The target is a replication-relaxation family protein from Actinomycetes, possibly a single domain of it.

Target sequence: MQLGHTIGCNGLFTNLIRHSRQLGATGRLTAWWSATRCGRHWGDIVNPDGYGRWQQRGREVEWFVEFDFGTEQLSRLAVKLTRYARLAETTGITTPVLMWFPTAAREAHARQTLADAQRALDQPAHVPIATTSAETAADPLDMTAARWRPVGDTGNNGRTPLADLPTLWPGLPAPANLGDHRPASSDPTRPRFGLVAPSPLPPPSPSWRRTA

Starting binder sequence: MSKWDKLEKLFKEMVDYYDASIGDPNVDLEEIDDTIDLIQDAMIELNAGMTDEEYEKALSDPEKLKDKIFNR

Backbone model:
Amino acid sequence: MQLGHTIGCNGLFTNLIRHSRQLGATGRLTAWWSATRCGRHWGDIVNPDGYGRWQQRGREVEWFVEFDFGTEQLSRLAVKLTRYARLAETTGITTPVLMWFPTAAREAHARQTLADAQRALDQPAHVPIATTSAETAADPLDMTAARWRPVGDTGNNGRTPLADLPTLWPGLPAPANLGDHRPASSDPTRPRFGLVAPSPLPPPSPSWRRTA
Amino acid sequence: MSKWDKLEKLFKEMVDYYDASIGDPNVDLEEIDDTIDLIQDAMIELNAGMTDEEYEKALSDPEKLKDKIFNR
Repeated sequence: MQLGHTIGCNGLFTNLIRHSRQLGATGRLTAWWSATRCGRHWGDIVNPDGYGRWQQRGREVEWFVEFDFGTEQLSRLAVKLTRYARLAETTGITTPVLMWFPTAAREAHARQTLADAQRALDQPAHVPIATTSAETAADPLDMTAARWRPVGDTGNNGRTPLADLPTLWPGLPAPANLGDHRPASSDPTRPRFGLVAPSPLPPPSPSWRRTA
Repeated sequence: MSKWDKLEKLFKEMVDYYDASIGDPNVDLEEIDDTIDLIQDAMIELNAGMTDEEYEKALSDPEKLKDKIFNR
């Protein structure tokens, strides 16, 4: 169970870094949190397989990722959505959830469950969801490709590149650290809409500093 | 081998070690996962917000990279 989630999901993020290293690339991965780190921050409510940020041409997008291996019952996707709805209710975080499926057939079945579950939420717009499958694009792990299809009644049946995710949900707040951040005037006790990316923590032990 | 290549190699080795250690009661998987988090942060810090020129300079200056990773 945990074996496949950690290893497989890492491929999505290392692929993004590889993409950013190509000549002429205009995008960069600016955040990459493991499932364990996500659990330390939100684990009493949600357990995403990862969290990421992608910056391209002055715009930054963020997401939670759920990496499906085809082994869990699809009914458990509805439970995940209710947990993300609770996250939005308690924290104001409405970060899109990107769900990756191993096959197009499984993605198609999952989308039916997700659409029903999203529709049943008190505020469906607070849990934005998009799906893809390994079969959707030539590189199964290339998140930048036009592969992300929103869940819900949007009239858009096409696939969207990662950098264009904000166009799917124009009412969502931008990530907190896009150019117009004003941290000194904010009331720290009030809930904030949108996700504030945590700063990296210093290492608990400098094990790689003792070689030489 | 560049520092980026060293970080990528270390990341893959730690992920393999995590995978090989699943179910071993003598291995603290949380400690391994914390180490992976630090490597990921180093890769992100080195890669994010940098021009290609800054990125190449950061990879050629190990003292500066160590300061970013260990001393912030």

All structures and binding effects here are computed predictions, not measurements.

## Design 1: I39→N

I39 sits in the binder's second helix. The starting design has no reliable placement on the target, so this residue has no known partner. My read on I39→N is a probable loss in predicted affinity.

The variant cannot be placed either, so contacts offer no explanation. We keep the starting design as the current lead.

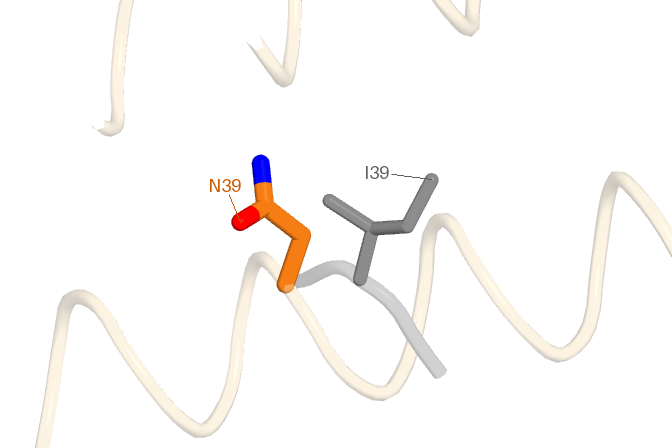
I39→N, with the old side chain in gray and the new in orange; target residues would be blue, but none is close enough to draw. Here and below, any dashes link polar atoms that lie close in one sampled model; the discussion ignores those that don't recur across predictions.

## Design 2: F11→Y

F11, in the binder's first helix, likewise has no assignable contacts. The predicted effect of F11→Y on affinity is detrimental.

Tyrosine adds a hydroxyl to the ring, but the complex remains uncertain and the cause is unclear. The change is dropped.

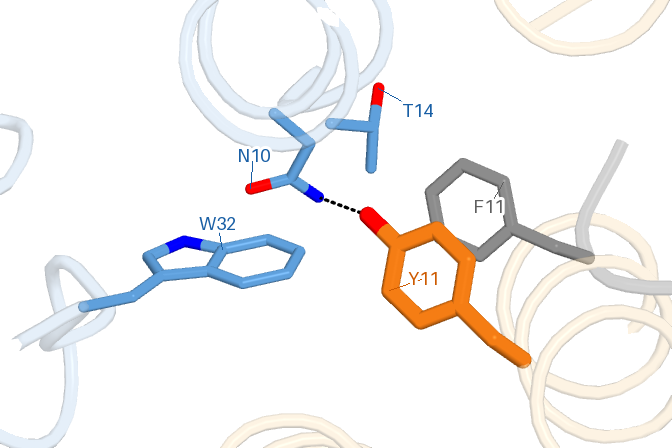
F11→Y with target N10, T14 and W32.

## Design 3: N47→D

N47 lies late in binder helix 2, again without known partners. For the N47→D variant, the predicted strength of binding grows.

A credible pose now appears, with D47 resting against target R21 and forming a salt bridge to it. Aspartate is nearly the same shape as asparagine, so the new negative charge is the likely source of the gain. This becomes the current lead.

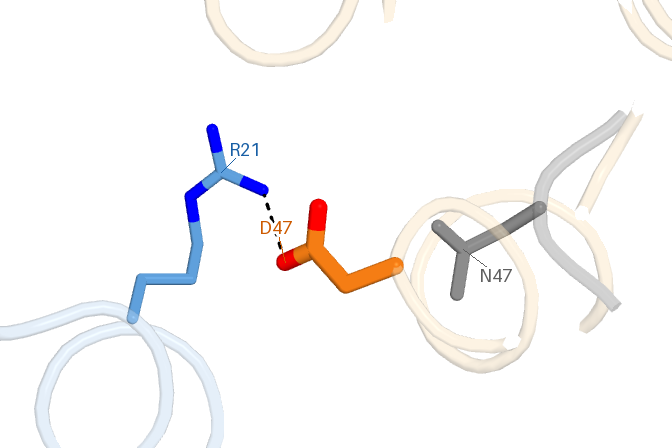
N47→D with target R21, the old binder overlaid on the new pose.

## Design 4: E45→D

Binder E45, in helix 2, lies against target W208 and pairs with target R209. With E45→D, modelled binding stays about where it is.

The shorter acid keeps both contacts and adds a hydrogen bond to W208. Elsewhere, binder E30 gains a salt bridge to target R40, and binder L38 and D41 gain packing. However, binder D37, D47 and E54 lose their bridges to target R37, R21 and R209, respectively. These trades may cancel out, and the current lead keeps E45.

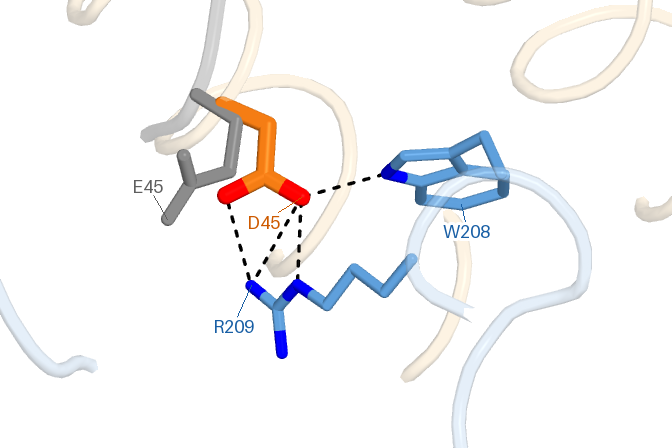
E45→D with target W208 and R209.

## Design 5: D41→W

D41, in binder helix 2, forms a salt bridge with target R37 and touches target P206. I read D41→W as a probable large loss in predicted affinity.

The binder no longer has a dependable pose. Tryptophan removes the charge and adds a bulky ring system, and either could disrupt a site suited to a small acid. D41 stays.

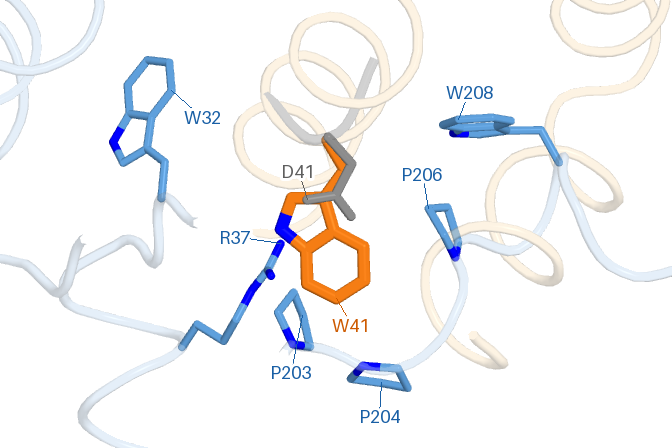
D41→W overlaid on the earlier pose, with target residues including W32, R37, P206 and W208.

## Design 6: E8→Q

Binder E8, in helix 1, pairs with target R18. The expected effect of E8→Q on affinity is unfavorable.

The placement becomes uncertain. Glutamine has glutamate's reach without its charge, which suggests that attraction to the arginine helps hold this lead in position. E8 is retained.

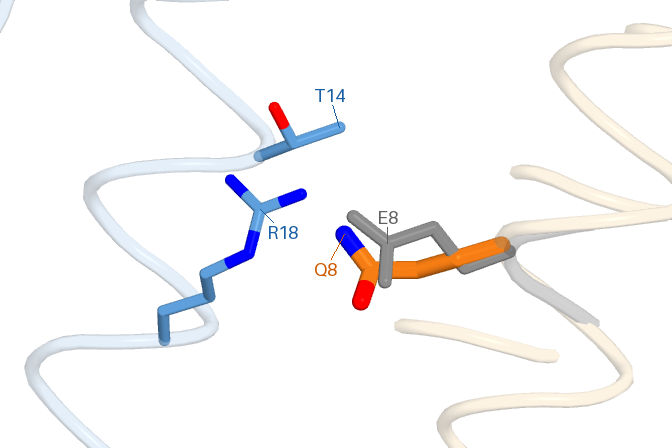
E8→Q overlaid on the earlier pose, with target T14 and R18.

## Design 7: K57→E

K57, in binder helix 3, leans on target W208. For the K57→E variant, computed binding strength shrinks sharply.

No trustworthy pose remains. Lysine's long chain and positive tip suit an aromatic ring better than a carboxylate does. Reversing the charge might also unsettle an already acidic binder. We keep K57.

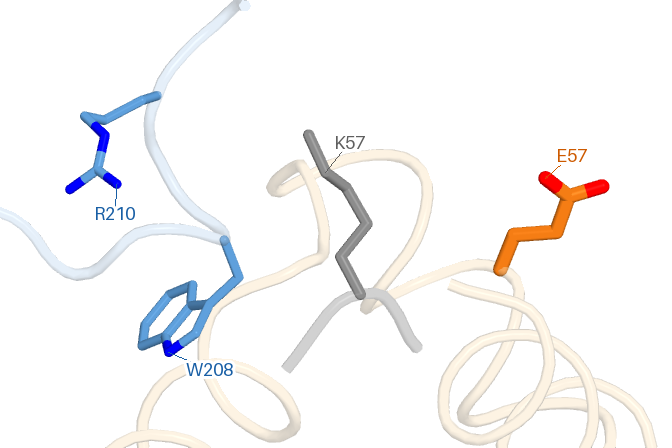
K57→E overlaid on the earlier pose, with target W208 and R210.

## Design 8: D47→E + A48→L

In binder helix 2, D47 holds the salt bridge to target R21, while A48 only grazes target R28. With D47→E + A48→L, predicted binding goes down a long way.

The complex is no longer well defined. Both side chains grow, so the longer acid may misalign with R21, or leucine may crowd the surface near R28. We cannot separate the two effects, and neither change is kept.

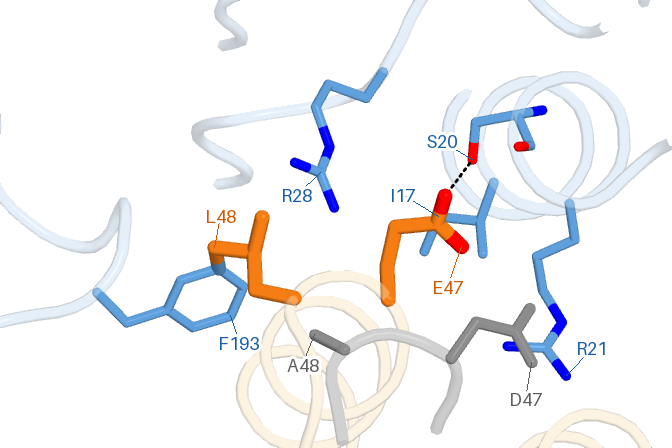
D47→E + A48→L with target residues including S20, R21 and R28.

## Design 9: F11→Y + D33→Q

In the current lead, F11 of helix 1 contacts target N10 and W32. Binder D33, in helix 2, touches target T36 and hydrogen-bonds to it. My read on F11→Y + D33→Q is a probable gain in predicted affinity.

Y11 lies against target T14 and W32 and hydrogen-bonds to target N10. Q33 gives up the hydrogen bond to T36 but packs against both it and target S34. The salt bridge to target R40 passes from binder D37 to E30, and binder K57 leaves target W208.

The extra reach of both side chains may improve the fit. However, F11→Y alone was unfavorable in the starting design and D33→Q is untested alone, so neither gets individual credit. The pair enters the current lead.

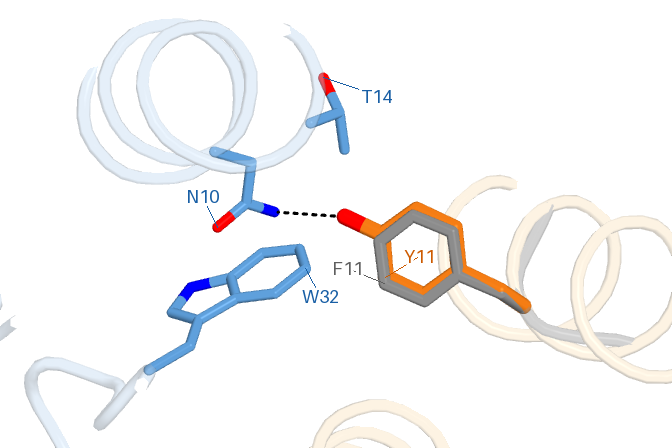
F11→Y with target N10, T14 and W32, the old binder overlaid on the new pose.

## Design 10: A48→R

Binder A48, late in helix 2, makes only glancing contact with target R28. The modelled effect of A48→R on affinity is strongly detrimental.

The new arginine presses against R28, bringing two positive charges together, and the binder shifts. Repulsion is a likely contributor. Bulk may matter too, since the leucine in design 8 was also part of a large loss. A48 stays.

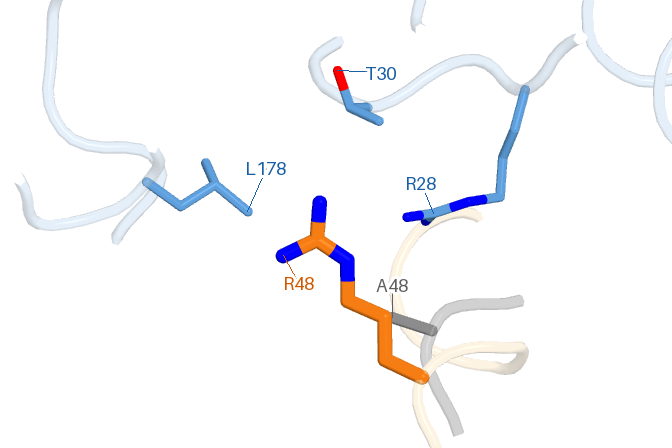
A48→R with target R28, T30 and L178, the old binder overlaid on the new pose.

## Design 11: E30→P

E30, early in binder helix 2, forms a salt bridge with target R40. For the E30→P variant, the expected strength of binding falls steeply.

The binder cannot be placed with confidence. Proline removes the charge and restricts the backbone, so both the lost ion pair and a distorted helix are plausible causes. E30 is kept.

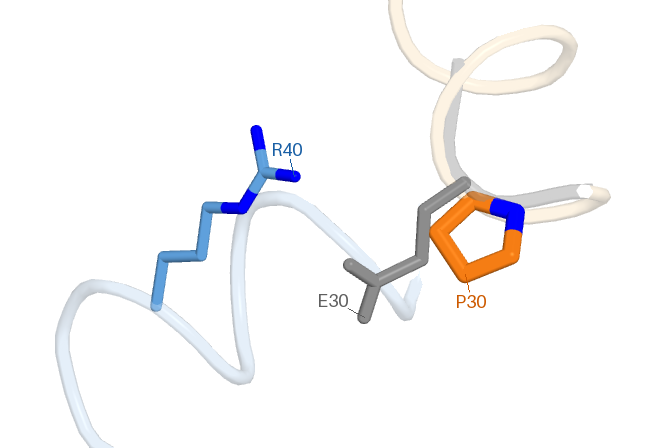
E30→P overlaid on the earlier pose, with target R40.

## Design 12: Y11→Q

Binder Y11, in helix 1, covers target T14 and W32 and hydrogen-bonds to target N10. With Y11→Q, computed binding drops substantially.

The pose becomes unreliable. Glutamine can form hydrogen bonds but lacks the broad ring that phenylalanine and tyrosine both lay against W32, so aromatic packing is probably what is missing. Y11 remains.

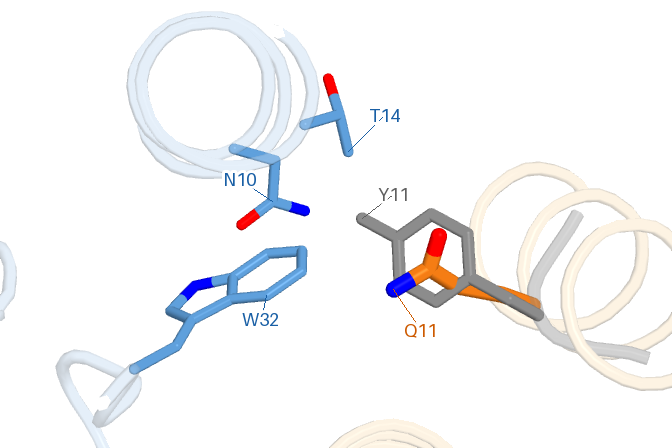
Y11→Q overlaid on the earlier pose, with target N10, T14 and W32.

## Design 13: D37→N

Binder D37, midway along helix 2, hydrogen-bonds to target S34. I read D37→N as a probable large drop in predicted affinity.

No clear pose survives, although the side chain hardly changes shape. A carboxylate is a stronger hydrogen-bond acceptor than an amide, and target R37 is nearby, so the charge probably matters. We keep the aspartate.

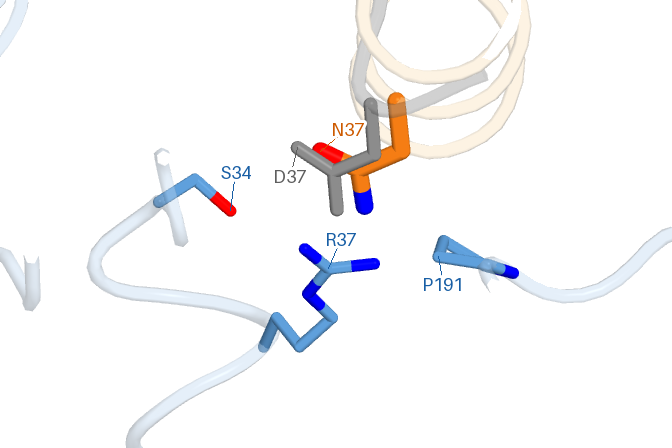
D37→N overlaid on the earlier pose, with target S34, R37 and P191.

## Design 14: D37→H + E45→F

Both positions are in binder helix 2. D37 bonds to target S34, while E45 has no consistent partner in the current lead. The predicted effect of D37→H + E45→F on affinity is very unfavorable.

The placement is again uncertain. Two acids facing an arginine-rich surface give way to rings. Design 13 suggests that losing D37 could be enough, leaving the phenylalanine's role unknown. Both changes are discarded.

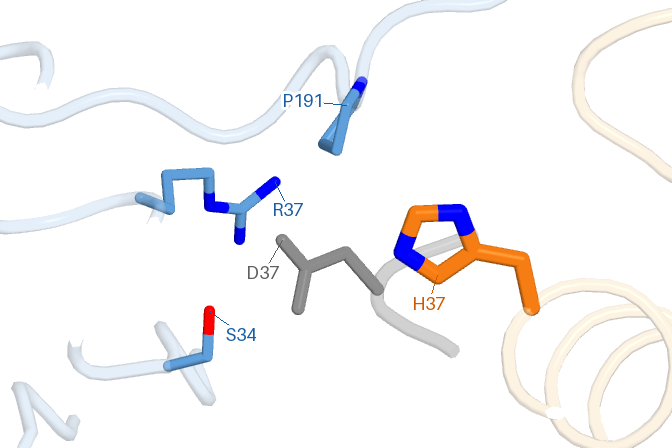
D37→H overlaid on the earlier pose, with target S34, R37 and P191.

## Design 15: E45→D

The current lead now carries Y11 and Q33, and its E45, in helix 2, makes no lasting target contact. For the E45→D variant, modelled binding strength grows.

The pose shifts, and D45 hydrogen-bonds to target W208 while packing and pairing with target R209. Binder E30, L38 and D41 gain packing against target T36, W208 and R209, respectively, though binder Y11 loses its hydrogen bond to target N10.

In design 4, this change made little difference, with glutamate already engaging W208 and R209. Here it restores missing contacts, which may explain the gain. D45 is carried forward.

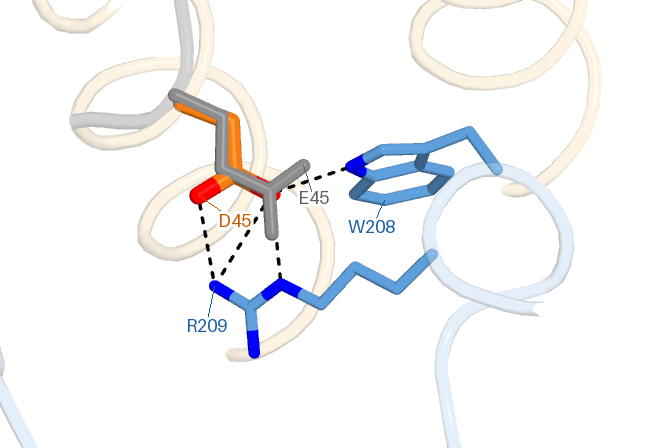
E45→D with target W208 and R209, the old binder overlaid on the new pose.

## The resulting binder

The best design overall is design 15, carrying F11→Y + D33→Q + E45→D + N47→D. It has a confidently modelled interface and is predicted to bind far better than the start.

Final binder sequence: MSKWDKLEKLYKEMVDYYDASIGDPNVDLEEIQDTIDLIQDAMIDLDAGMTDEEYEKALSDPEKLKDKIFNR

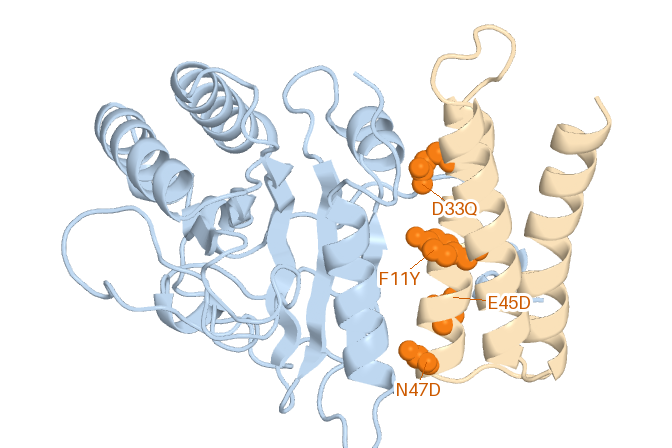
The whole final complex, with the target in pale blue, the binder in pale orange and the side chains that differ from the start as orange spheres.

## What this target wants

The predictions favor acids along binder helix 2, facing the target's arginines. Binder E30 and D34 pair with target R40, binder D41 with target R37 and R209, binder D45 with target R209, and binder D47 with target R21. Binder position 37 also favors aspartate, which bonds to target S34.

Packing centers on two target tryptophans. W32 meets binder Q40, I44 and Y11, with position 11 favoring an aromatic ring. W208 is surrounded by binder L38, A42, M50, E54, K57 and A58. Binder Q33 adds a hydrogen bond to target H5. Many of these contacts were never tested individually.

The predictions argue against neutralizing binder E8 or D37, or placing proline at 30, tryptophan at 41 or an acid at 57. They favor keeping position 48 small and free of positive charge beside target R28.